# Antibody Fv replacements against an MPN domain-containing protein

Target, an MPN domain-containing protein from Morganellaceae: MKQQIHEVREYLSQQLYRTEQLSSPKDTEDFLAVHLGDKEQEVFAVIFLNGQNQVIQYAEMFNGTINYTSIFPREIAKLGLKLNAANIICAHNHPSGTPTPSESDIAATRTLKETMKLLDITLLDHIIVAGGKTVSLAERGLV

Starting Fv, numbered sequentially along each chain: VH: EVQLVESGGGLVQPGGSLRLSCAASGYTYLSEYMHWVRQAPGKGLEWIGGIDLLDGQTIFSPKFKGRFTISADTSKNTAYLQMNSLRAEDTAVYYCARLDRRTKGYYWGQGTLVTVSS VL: DIQMTQSPSSLSASVGDRVTITCRASSSSRYGIFHWYQQKPGKAPKLLIYSASSLQSGVPSRFSGSRSGTDFTLTISSLQPEDFATYYCQQTFGGLTFGQGTKVEIK

Modelled complex:
């Protein structure tokens, strides 16, 4: 079992949720690295945030090869509106271990950003998790 | 039109307590996210904390955590700031500010003055 | 934990002058949304520029905002008598953080 992984996930969840707000991009990246780092297939996940930048929910939403034909902005929008989210952070893993954003990743991010903006939901970042490392598309000017 | 109305300010002695209210009325595009911000005479803006009016979940500036309490009455679309053990340095105009989901900026009330003086 | 350093703390200018106010965030702005507010004496702050560069409805076009990395700039292209006020930048990540303010005074 994954007892050590479960304990780390629980600890990181307590740090993320027990604070009244996100405290840093690093806390977010560490949370995502633990939750996505050992996935055998690509998983697309979303952190939904309220207008006070508190985490409402973390959701693993899509599986399999991640690109703009397999990410469904409509499903992200439905959950975001149900949760009354103001902002989101999305993430996915590269099981290959290469954290470099692909052209497909960049295109999907652009589409998601534009779609969420129409609903007054801000996409803050897209984080790629690979080999225990994280890459922020926002830090690279790609969000 | 949207109105945010703060009330409950006034003169209070050191060690005293006050409860401020912020009620919203009018246009519905403002979100349920509300914050308290204060401004001491001649000073800048200082964030105290905020609340989601729908579920009562709060956040606080580290400076104010444990000092003040924020609560809400969701049926009245109203947030409250409970201030206890007041000190002279708490003298300020207290504003409520409510998130506009479209701009992610804040619409502000007119403020209520709290004076802590012997 | 984002700090906002605003400069200058005050400036004197004449009607018609071009005025520039800067604000620097201490760390990455990727999670923060940045705004500019105007505050006149005895009044509440009023939103001028949202999301770094977008003009709020009803605000004159002489106001503009721009961003370069973690540096944010408010520009008034031709100062008018009603523009003498204090200006604040704001970011929203980790709570609300305000710059210290810039008082624009008549020369």
């Amino acid at each position: 079992m994954k007892q050590q992984i479960h304990e780390v996930r629980e600890y990181l969840s307590q740090q993320l949720y027990r604070t009244e707000q996100l405290s840093s991009p690093k806390d977010t990246e560490d949370f995502l690295a633990v939750h996505l780092g050992d996935k055998e297939q690509e998983v697309f996940a979303v952190i939904f945030l309220n207008g006070q930048n508190q985490v409402i929910q973390y959701a693993e939403m899509f599986n399999g090869t991640i690109n703009y034909t397999s990410i469904f902005p409509r499903e992200i929008a439905k959950l975001g509106l149900k949760l009354n989210a103001a902002n989101i952070i999305c993430a996915h893993n590269h099981p290959s271990g290469t954290p470099t954003p692909s052209e497909s990743d960049i295109a999907a991010t652009r589409t998601l950003k534009e779609t969420m903006k129409l609903l007054d939901i801000t996409l803050l970042d897209h984080i790629i998790v690979a080999g225990g490392k994280t890459v922020s598309l926002a830090e690279r000017g790609l969000v | 039109e949207v109105q945010l109305v703060e009330s409950g300010g006034g003169l209070v002695q050191p060690g005293g307590s006050l409860r401020l209210s912020c009620a919203a009325s009018g246009y519905t595009y403002l979100s349920e996210y509300m914050h308290w911000v204060r401004q001491a005479p001649g000073k800048g803006l200082e964030w105290i904390g905020g609340i989601d009016l729908l579920d009562g979940q709060t956040i606080f500036s580290p400076k104010f955590k444990g000092r003040f309490t924020i609560s809400a009455d969701t049926s009245k679309n109203t947030a409250y700031l409970q201030m206890n053990s007041l000190r002279a340095e708490d003298t300020a105009v207290y504003y409520c500010a409510r998130l506009d989901r479209r701009t992610k900026g804040y619409y502000w009330g007119q403020g209520t003055l709290v004076t802590v003086s012997s | 934990d984002i700090q906002m350093t605003q400069s200058p703390s005050s400036l004197s200018a004449s009607v018609g002058d071009r005025v520039t106010i800067t604000c620097r965030a201490s760390s990455s702005s990727r999670y923060g949304i940045f705004h500019w507010y105007q505050q006149k004496p005895g009044k509440a702050p009023k939103l001028l520029i949202y999301s770094a560069s977008s003009l709020q409805s009803g605000v004159p076009s002489r106001f503009s905002g721009s961003r370069s990395g973690t540096d944010f700039t408010l520009t008034i292209s031709s100062l008018q008598p009603e523009d003498f006020a204090t200006y604040y930048c704001q970011q929203t990540f980790g709570g609300l953080t305000f710059g210290q303010g810039t008082k624009v005074e008549i020369k």

All structures and binding outcomes here are computational estimates, and none has been measured.

## Trial 1: heavy 101

Following R to E at heavy position 101, the complex shows impaired binding in the prediction. This reverses a charge in CDR-H3, but neither version docks reliably, so the result is uncertain and no contact explains it. The starting design remains the template, the best design so far.

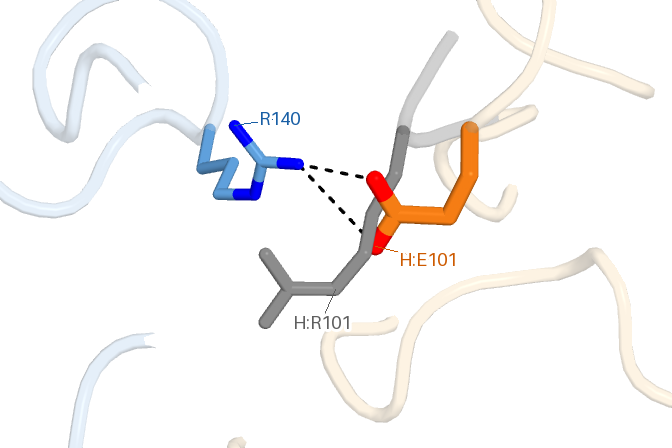
Heavy R101 (old, gray) and E101 (new, orange) near target R140 (blue), with the old binder overlaid on the new pose. The close-ups each come from a single predicted structure, whose polar contacts are dashed; a bond that most other predictions lack is treated as absent in the text.

## Trial 2: heavy 33

Should the binder carry Y to S at heavy position 33, its predicted affinity rises sharply. The Fv now settles into a credible pose, with this CDR-H1 serine grazing target Q52. Serine contributes little contact itself, so the likely benefit is removal of a ring that crowds the target loop. S33 enters the template.

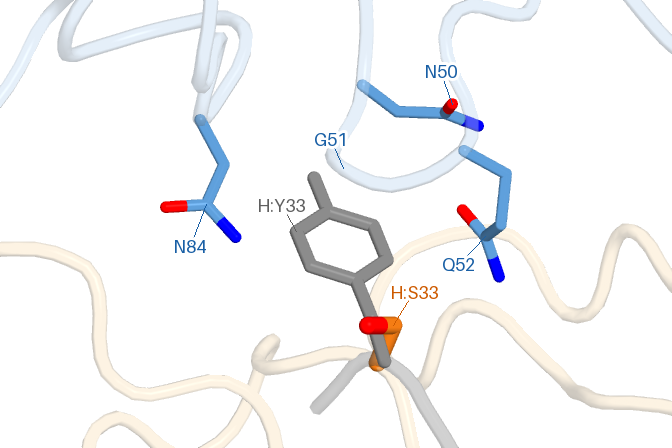
Heavy Y33 to S, with target N50, G51, Q52 and N84.

## Trial 3: heavy 104

Relative to the template, K to L at heavy position 104 greatly weakens the modelled association. The CDR-H3 lysine packs against target A86 and hydrogen bonds to T122 and the D120 backbone. Leucine's side chain cannot donate hydrogen bonds, which may be why the pose becomes unreliable. K104 stays.

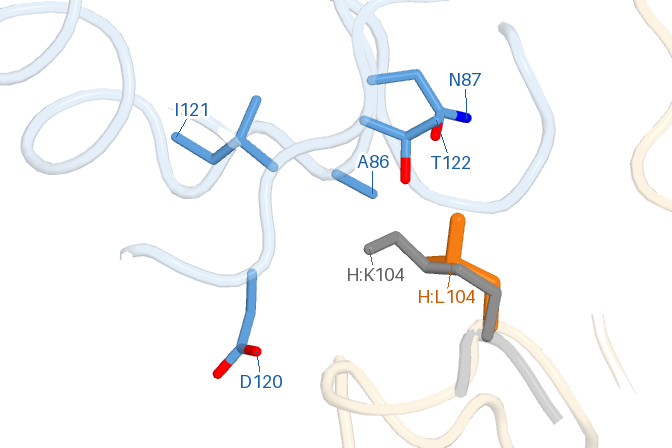
Heavy K104 to L, with target A86, N87, D120 and T122.

## Trial 4: light 31

Predicted binding under Y to P at light position 31 is improved. The CDR-L1 tyrosine lies against target P25, I89, L124 and D125, with a backbone hydrogen bond to N53, whereas proline only brushes V143.

Those losses do not explain a gain, but neighboring adjustments might. Light R30 gives up packing on target E139 for L124 and D125, and heavy K104 packs on T122, although heavy R101 loses its hydrogen bond to N84. P31 is carried forward.

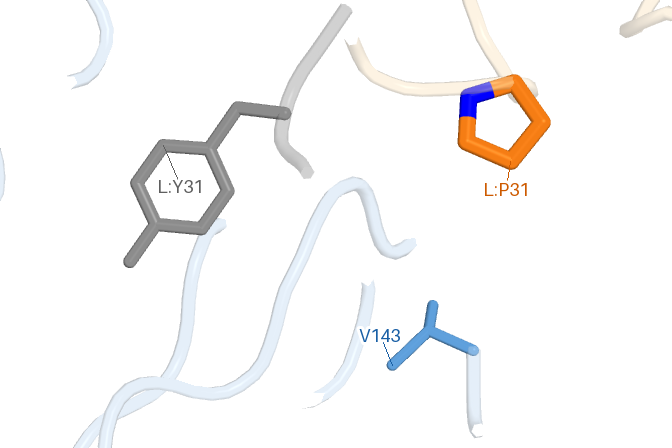
Light Y31 to P near target V143, with the old binder overlaid on the new pose.

## Trial 5: light 92

With the template as the baseline, T to Y at light position 92 lowers computed affinity. The CDR-L3 threonine makes a backbone hydrogen bond to target N53. Tyrosine instead packs on G51 and hydrogen bonds to its backbone and to N87, while heavy Q57 gains a backbone bond to target Q52. These seemingly useful contacts leave the decline unexplained. T92 stays.

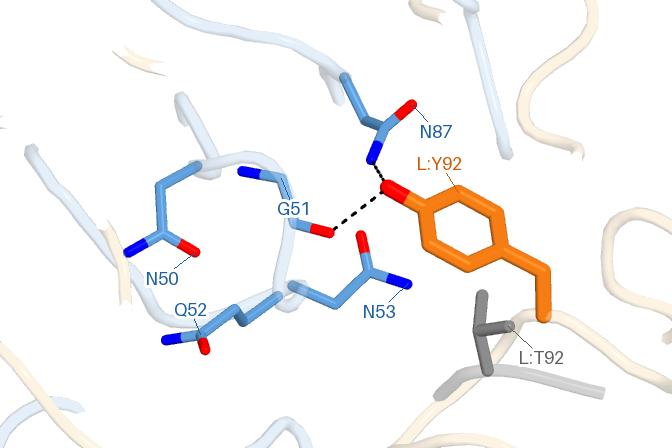
Light T92 to Y, with target G51, N53 and N87.

## Trial 6: heavy 54, 57 and 59

Following L to S at heavy position 54, Q to G at 57 and I to F at 59, the modelled complex shows severely impaired binding. In CDR-H2, S54 gives up leucine's packing on target N84, G57 loses glancing contact with Q52 and Q54, and F59 keeps Q52 but loses Q21.

The pose shifts, separating heavy L99 from target G51 and light R30 from P25. Reduced packing may be responsible, but no single replacement can be blamed. The template stands.

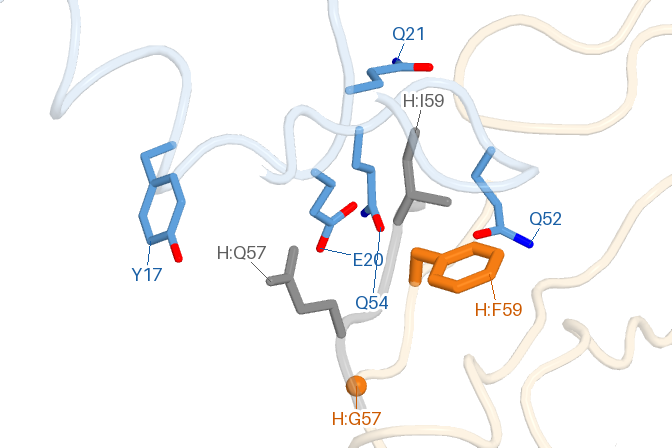
Heavy I59 to F and Q57 to G, with target Q21, Q52 and Q54.

## Trial 7: light 94

Should the binder carry G to S at light position 94, its affinity is expected to fall. The CDR-L3 glycine skims target L22 and S23, while serine packs on S23 and hydrogen bonds to its backbone.

Heavy R101 regains its bond to target N84, but light R30 leaves L124 and light R67 loses a bond to the A138 backbone. The local gain may come at the expense of fit elsewhere on the light chain. G94 stays.

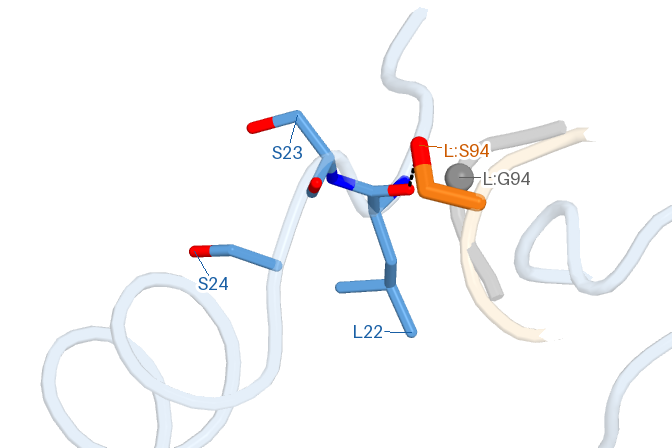
Light G94 to S, with target L22, S23 and S24.

## Trial 8: heavy 57

Relative to the template, Q to D at heavy position 57 greatly weakens the predicted association. Glutamine only grazes target Q52 and Q54, yet with aspartate no dependable pose emerges. A shorter, charged side chain close to heavy D52 and D55 might unsettle CDR-H2, though the contacts cannot establish this. Q57 stays.

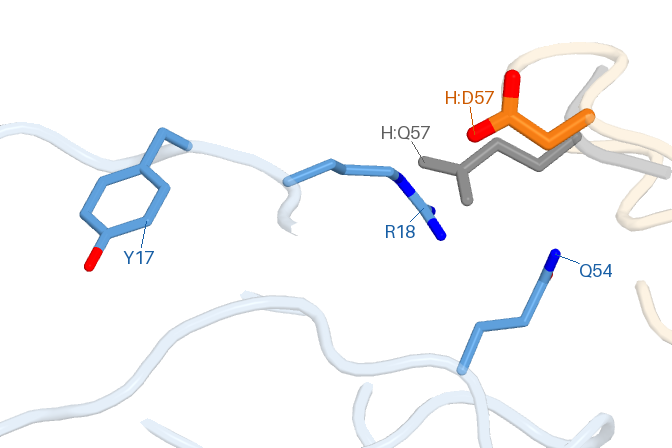
Heavy Q57 to D, with target Y17, R18 and Q54.

## Trial 9: heavy 54, light 32 and 93

Computed binding under L to I at heavy position 54, G to Y at light position 32 and F to L at light position 93 is severely impaired. Heavy I54 still packs on target N84. Light Y32 rests on target P25, whereas glycine skims T122 and L124. Light F93 covers target L22 through P25, but leucine reaches only S23.

Light R30 also loses its packing on target L124 and D125 and its salt bridge to D125. The contacts point toward the light chain, without isolating a cause. None of these replacements is kept.

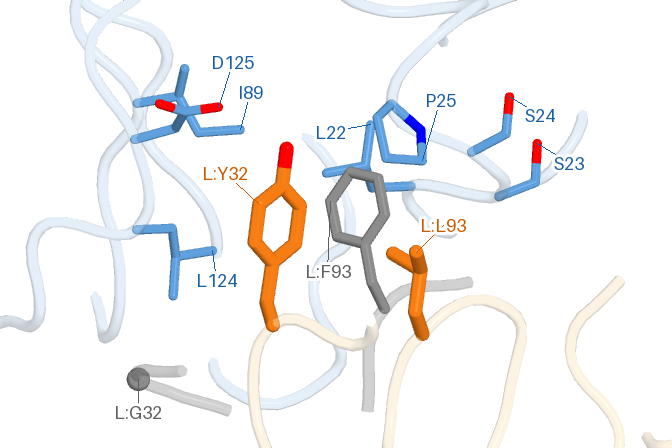
Light F93 to L and G32 to Y, with target L22 through P25, L124 and D125.

## Trial 10: heavy 106

With the template as the baseline, Y to Q at heavy position 106 sharply lowers predicted affinity. The CDR-H3 tyrosine just reaches target G51, and glutamine makes no lasting contact. Heavy S31 and S33 gain packing on target N84 and Q52, respectively, while light R30 leaves L124. Such modest changes hardly explain the drop, so the ring may serve to support the binder's own loops. Y106 stays.

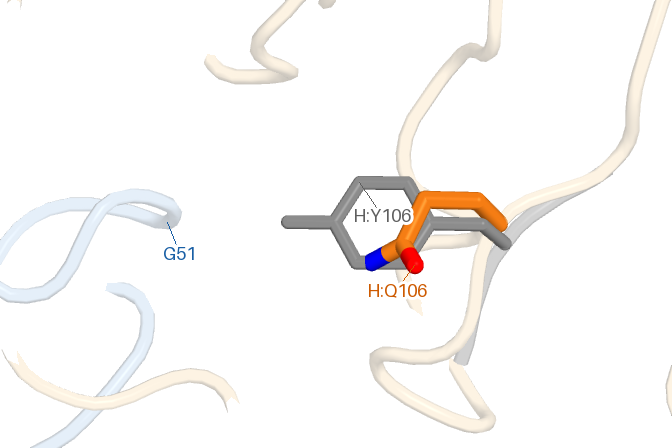
Heavy Y106 to Q, with target G51.

## Trial 11: heavy 52 and 101, light 31

Following D to G at heavy position 52, R to H at heavy position 101 and P to I at light position 31, the complex shows severely impaired binding in the model. In the template, heavy D52 hydrogen bonds to target N50 and, through the backbone, Q52. Heavy R101 packs on target D120, and light P31 brushes V143.

The variant has no trustworthy pose. Losing aspartate's polar grip while making CDR-H2 more flexible could contribute, but the effects cannot be separated. The template stands.

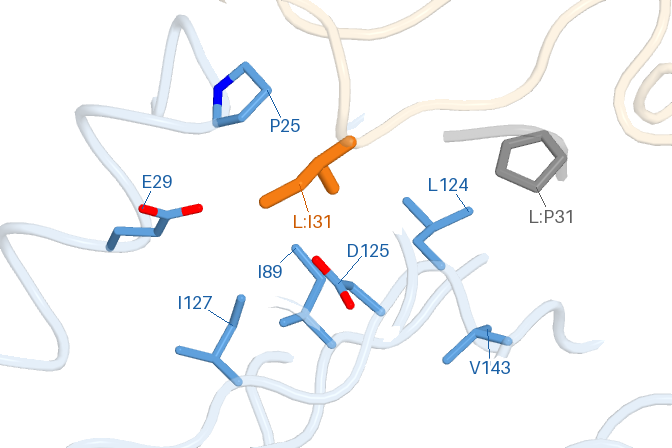
Light P31 to I near target P25, I89, L124, D125 and V143, with the variant overlaid on the earlier pose.

## Trial 12: heavy 54, light 31 and 92

Should the binder carry L to F at heavy position 54, P to Y at light position 31 and T to Y at light position 92, its predicted affinity rises. Heavy F54 extends packing from target N84 to L83. Light Y31 trades proline's slight contact for packing on target L22, P25, I89, L124 and D125, plus a hydrogen bond to D125. Light Y92 again exchanges target N53 for G51 and N87.

Heavy S33, D55 and Q57 gain contacts at target N50 or Q52, while light R30 and heavy K104 lose some packing. Each tyrosine fares worse in its earlier single comparison, and F54 is untested alone, so the credit belongs to the combination. All three enter the template.

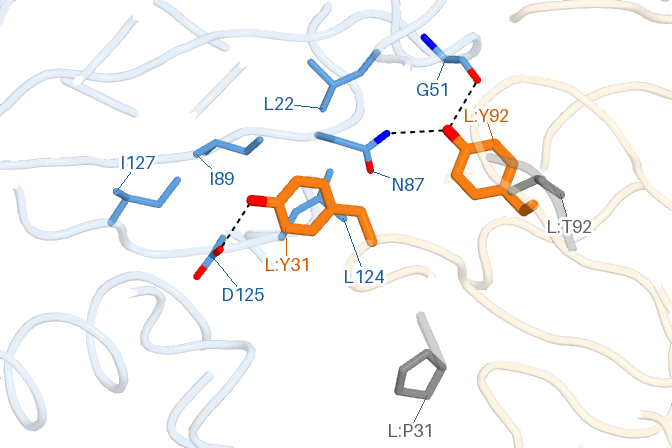
Light P31 to Y and T92 to Y, with target L22, G51, N87, I89, L124 and D125, and the old binder overlaid on the new pose.

## Trial 13: heavy 34

Relative to the template, M to I at heavy position 34 does not appreciably alter the modelled association. Neither CDR-H1 residue holds contact with the target, consistent with a tolerated hydrophobic exchange within the binder. M34 stays.

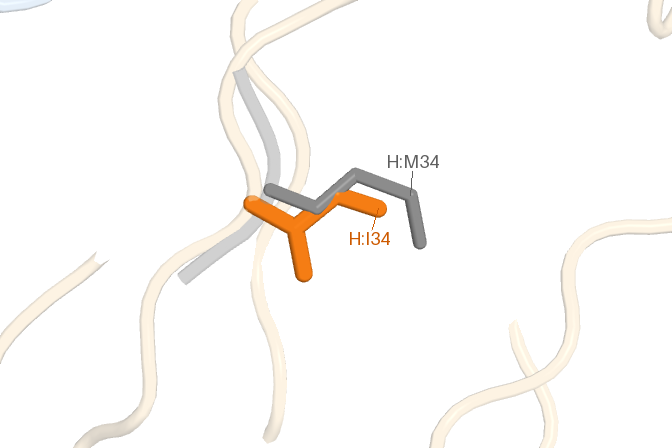
Heavy M34 to I, with no target residue close enough to draw.

## Trial 14: heavy 31

Predicted binding under S to H at heavy position 31 is essentially preserved. Both CDR-H1 residues make a backbone hydrogen bond to target N84, which probably leaves the side chain free to vary. Heavy R101 gains a bond to that asparagine without clear benefit. S31 stays.

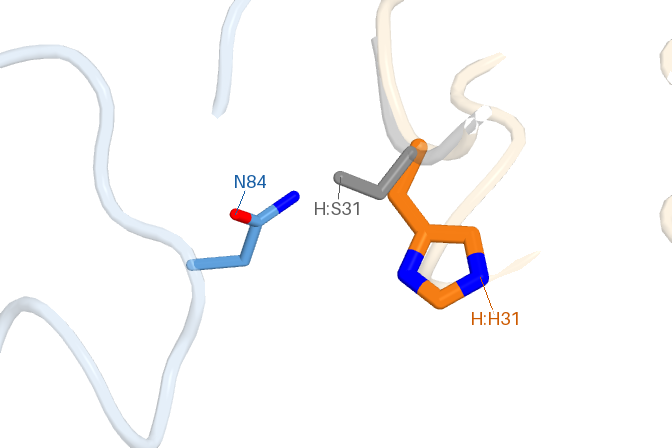
Heavy S31 to H, with target N84.

## Trial 15: heavy 58

With the template as the baseline, T to I at heavy position 58 keeps computed affinity about level. The CDR-H2 backbone hydrogen bond to target Q54 survives, suggesting that threonine's hydroxyl is dispensable. T58 stays.

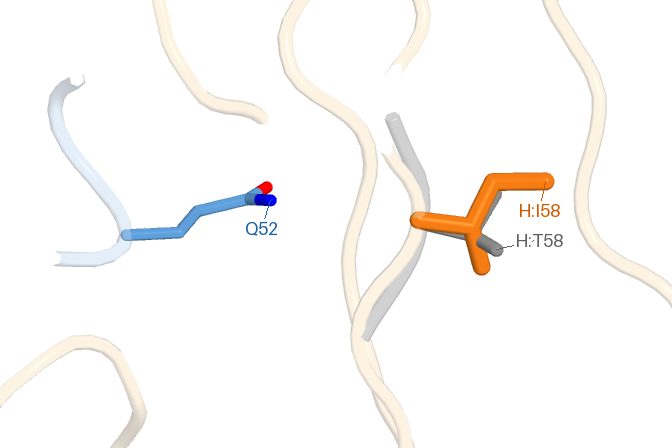
Heavy T58 to I, with target Q52.

## Trial 16: heavy 59

Following I to Y at heavy position 59, the complex shows severely impaired predicted binding. Isoleucine packs on target Q21 and Q52, whereas tyrosine packs on Q52 and Q54. Heavy I51 and D52 lose their backbone bonds to target Q52, and heavy S33 no longer packs on it.

New contacts from heavy H35 to target Q52, and from heavy R101 to N84 and D120, do not compensate. The ring probably disturbs how Q52 is seated, and the phenylalanine in trial 6 likewise loses Q21. I59 stays.

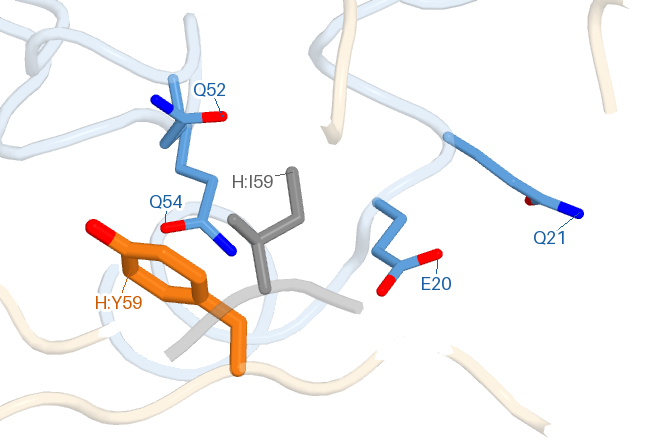
Heavy I59 to Y, with target E20, Q21, Q52 and Q54.

## The final design

The best design comes from trial 12, with a confidently modelled interface and far stronger predicted binding than the start. It carries heavy S33, heavy F54 and light Y92, with light 31 back to its original tyrosine.

Final sequence: VH: EVQLVESGGGLVQPGGSLRLSCAASGYTYLSESMHWVRQAPGKGLEWIGGIDLFDGQTIFSPKFKGRFTISADTSKNTAYLQMNSLRAEDTAVYYCARLDRRTKGYYWGQGTLVTVSS VL: DIQMTQSPSSLSASVGDRVTITCRASSSSRYGIFHWYQQKPGKAPKLLIYSASSLQSGVPSRFSGSRSGTDFTLTISSLQPEDFATYYCQQYFGGLTFGQGTKVEIK

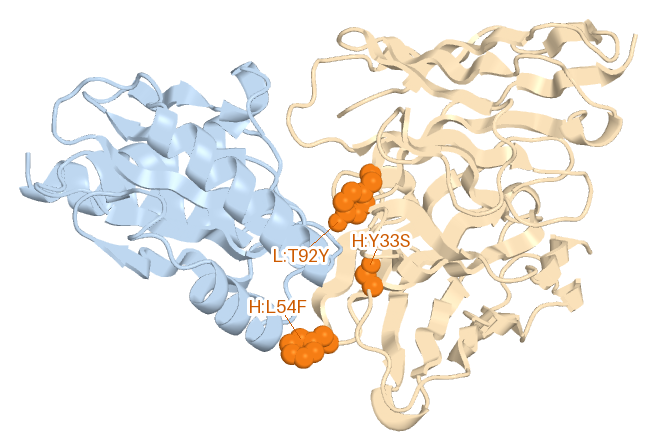
The final complex, with the target pale blue, the binder pale orange and side chains that differ from the start as orange spheres.

## What this target wants

The predictions favor a close fit around the target's N50–Q54 loop. That means a small residue at heavy 33, compact branched isoleucine at heavy 59, polar contacts to N50 from heavy D52 and D55, and intact CDR-H2 backbone bonds to Q52 and Q54.

Long, basic CDR-H3 side chains suit the exposed backbone nearby: heavy R101 bonds to target N84 and A85, and heavy K104 to A86 and D120. Light R30 forms salt bridges with target E29, D125 and E139, and heavy framework K65 with E20.

Aromatic rings at heavy 54, light 31 and light 92 are favored as a set, covering target L83 and N84, the hydrophobic patch around I89 and L124, and G51. Light F93 covers target L22 and S23. Heavy 31, 34 and 58 tolerate the replacements tried.

The predictions disfavor tyrosine at heavy 33 or 59, aspartate at heavy 57, leucine at heavy 104, glutamine at heavy 106, serine at light 94 and, less certainly, glutamate at heavy 101. Extra local contacts are no guarantee of better predicted binding, especially when they displace others.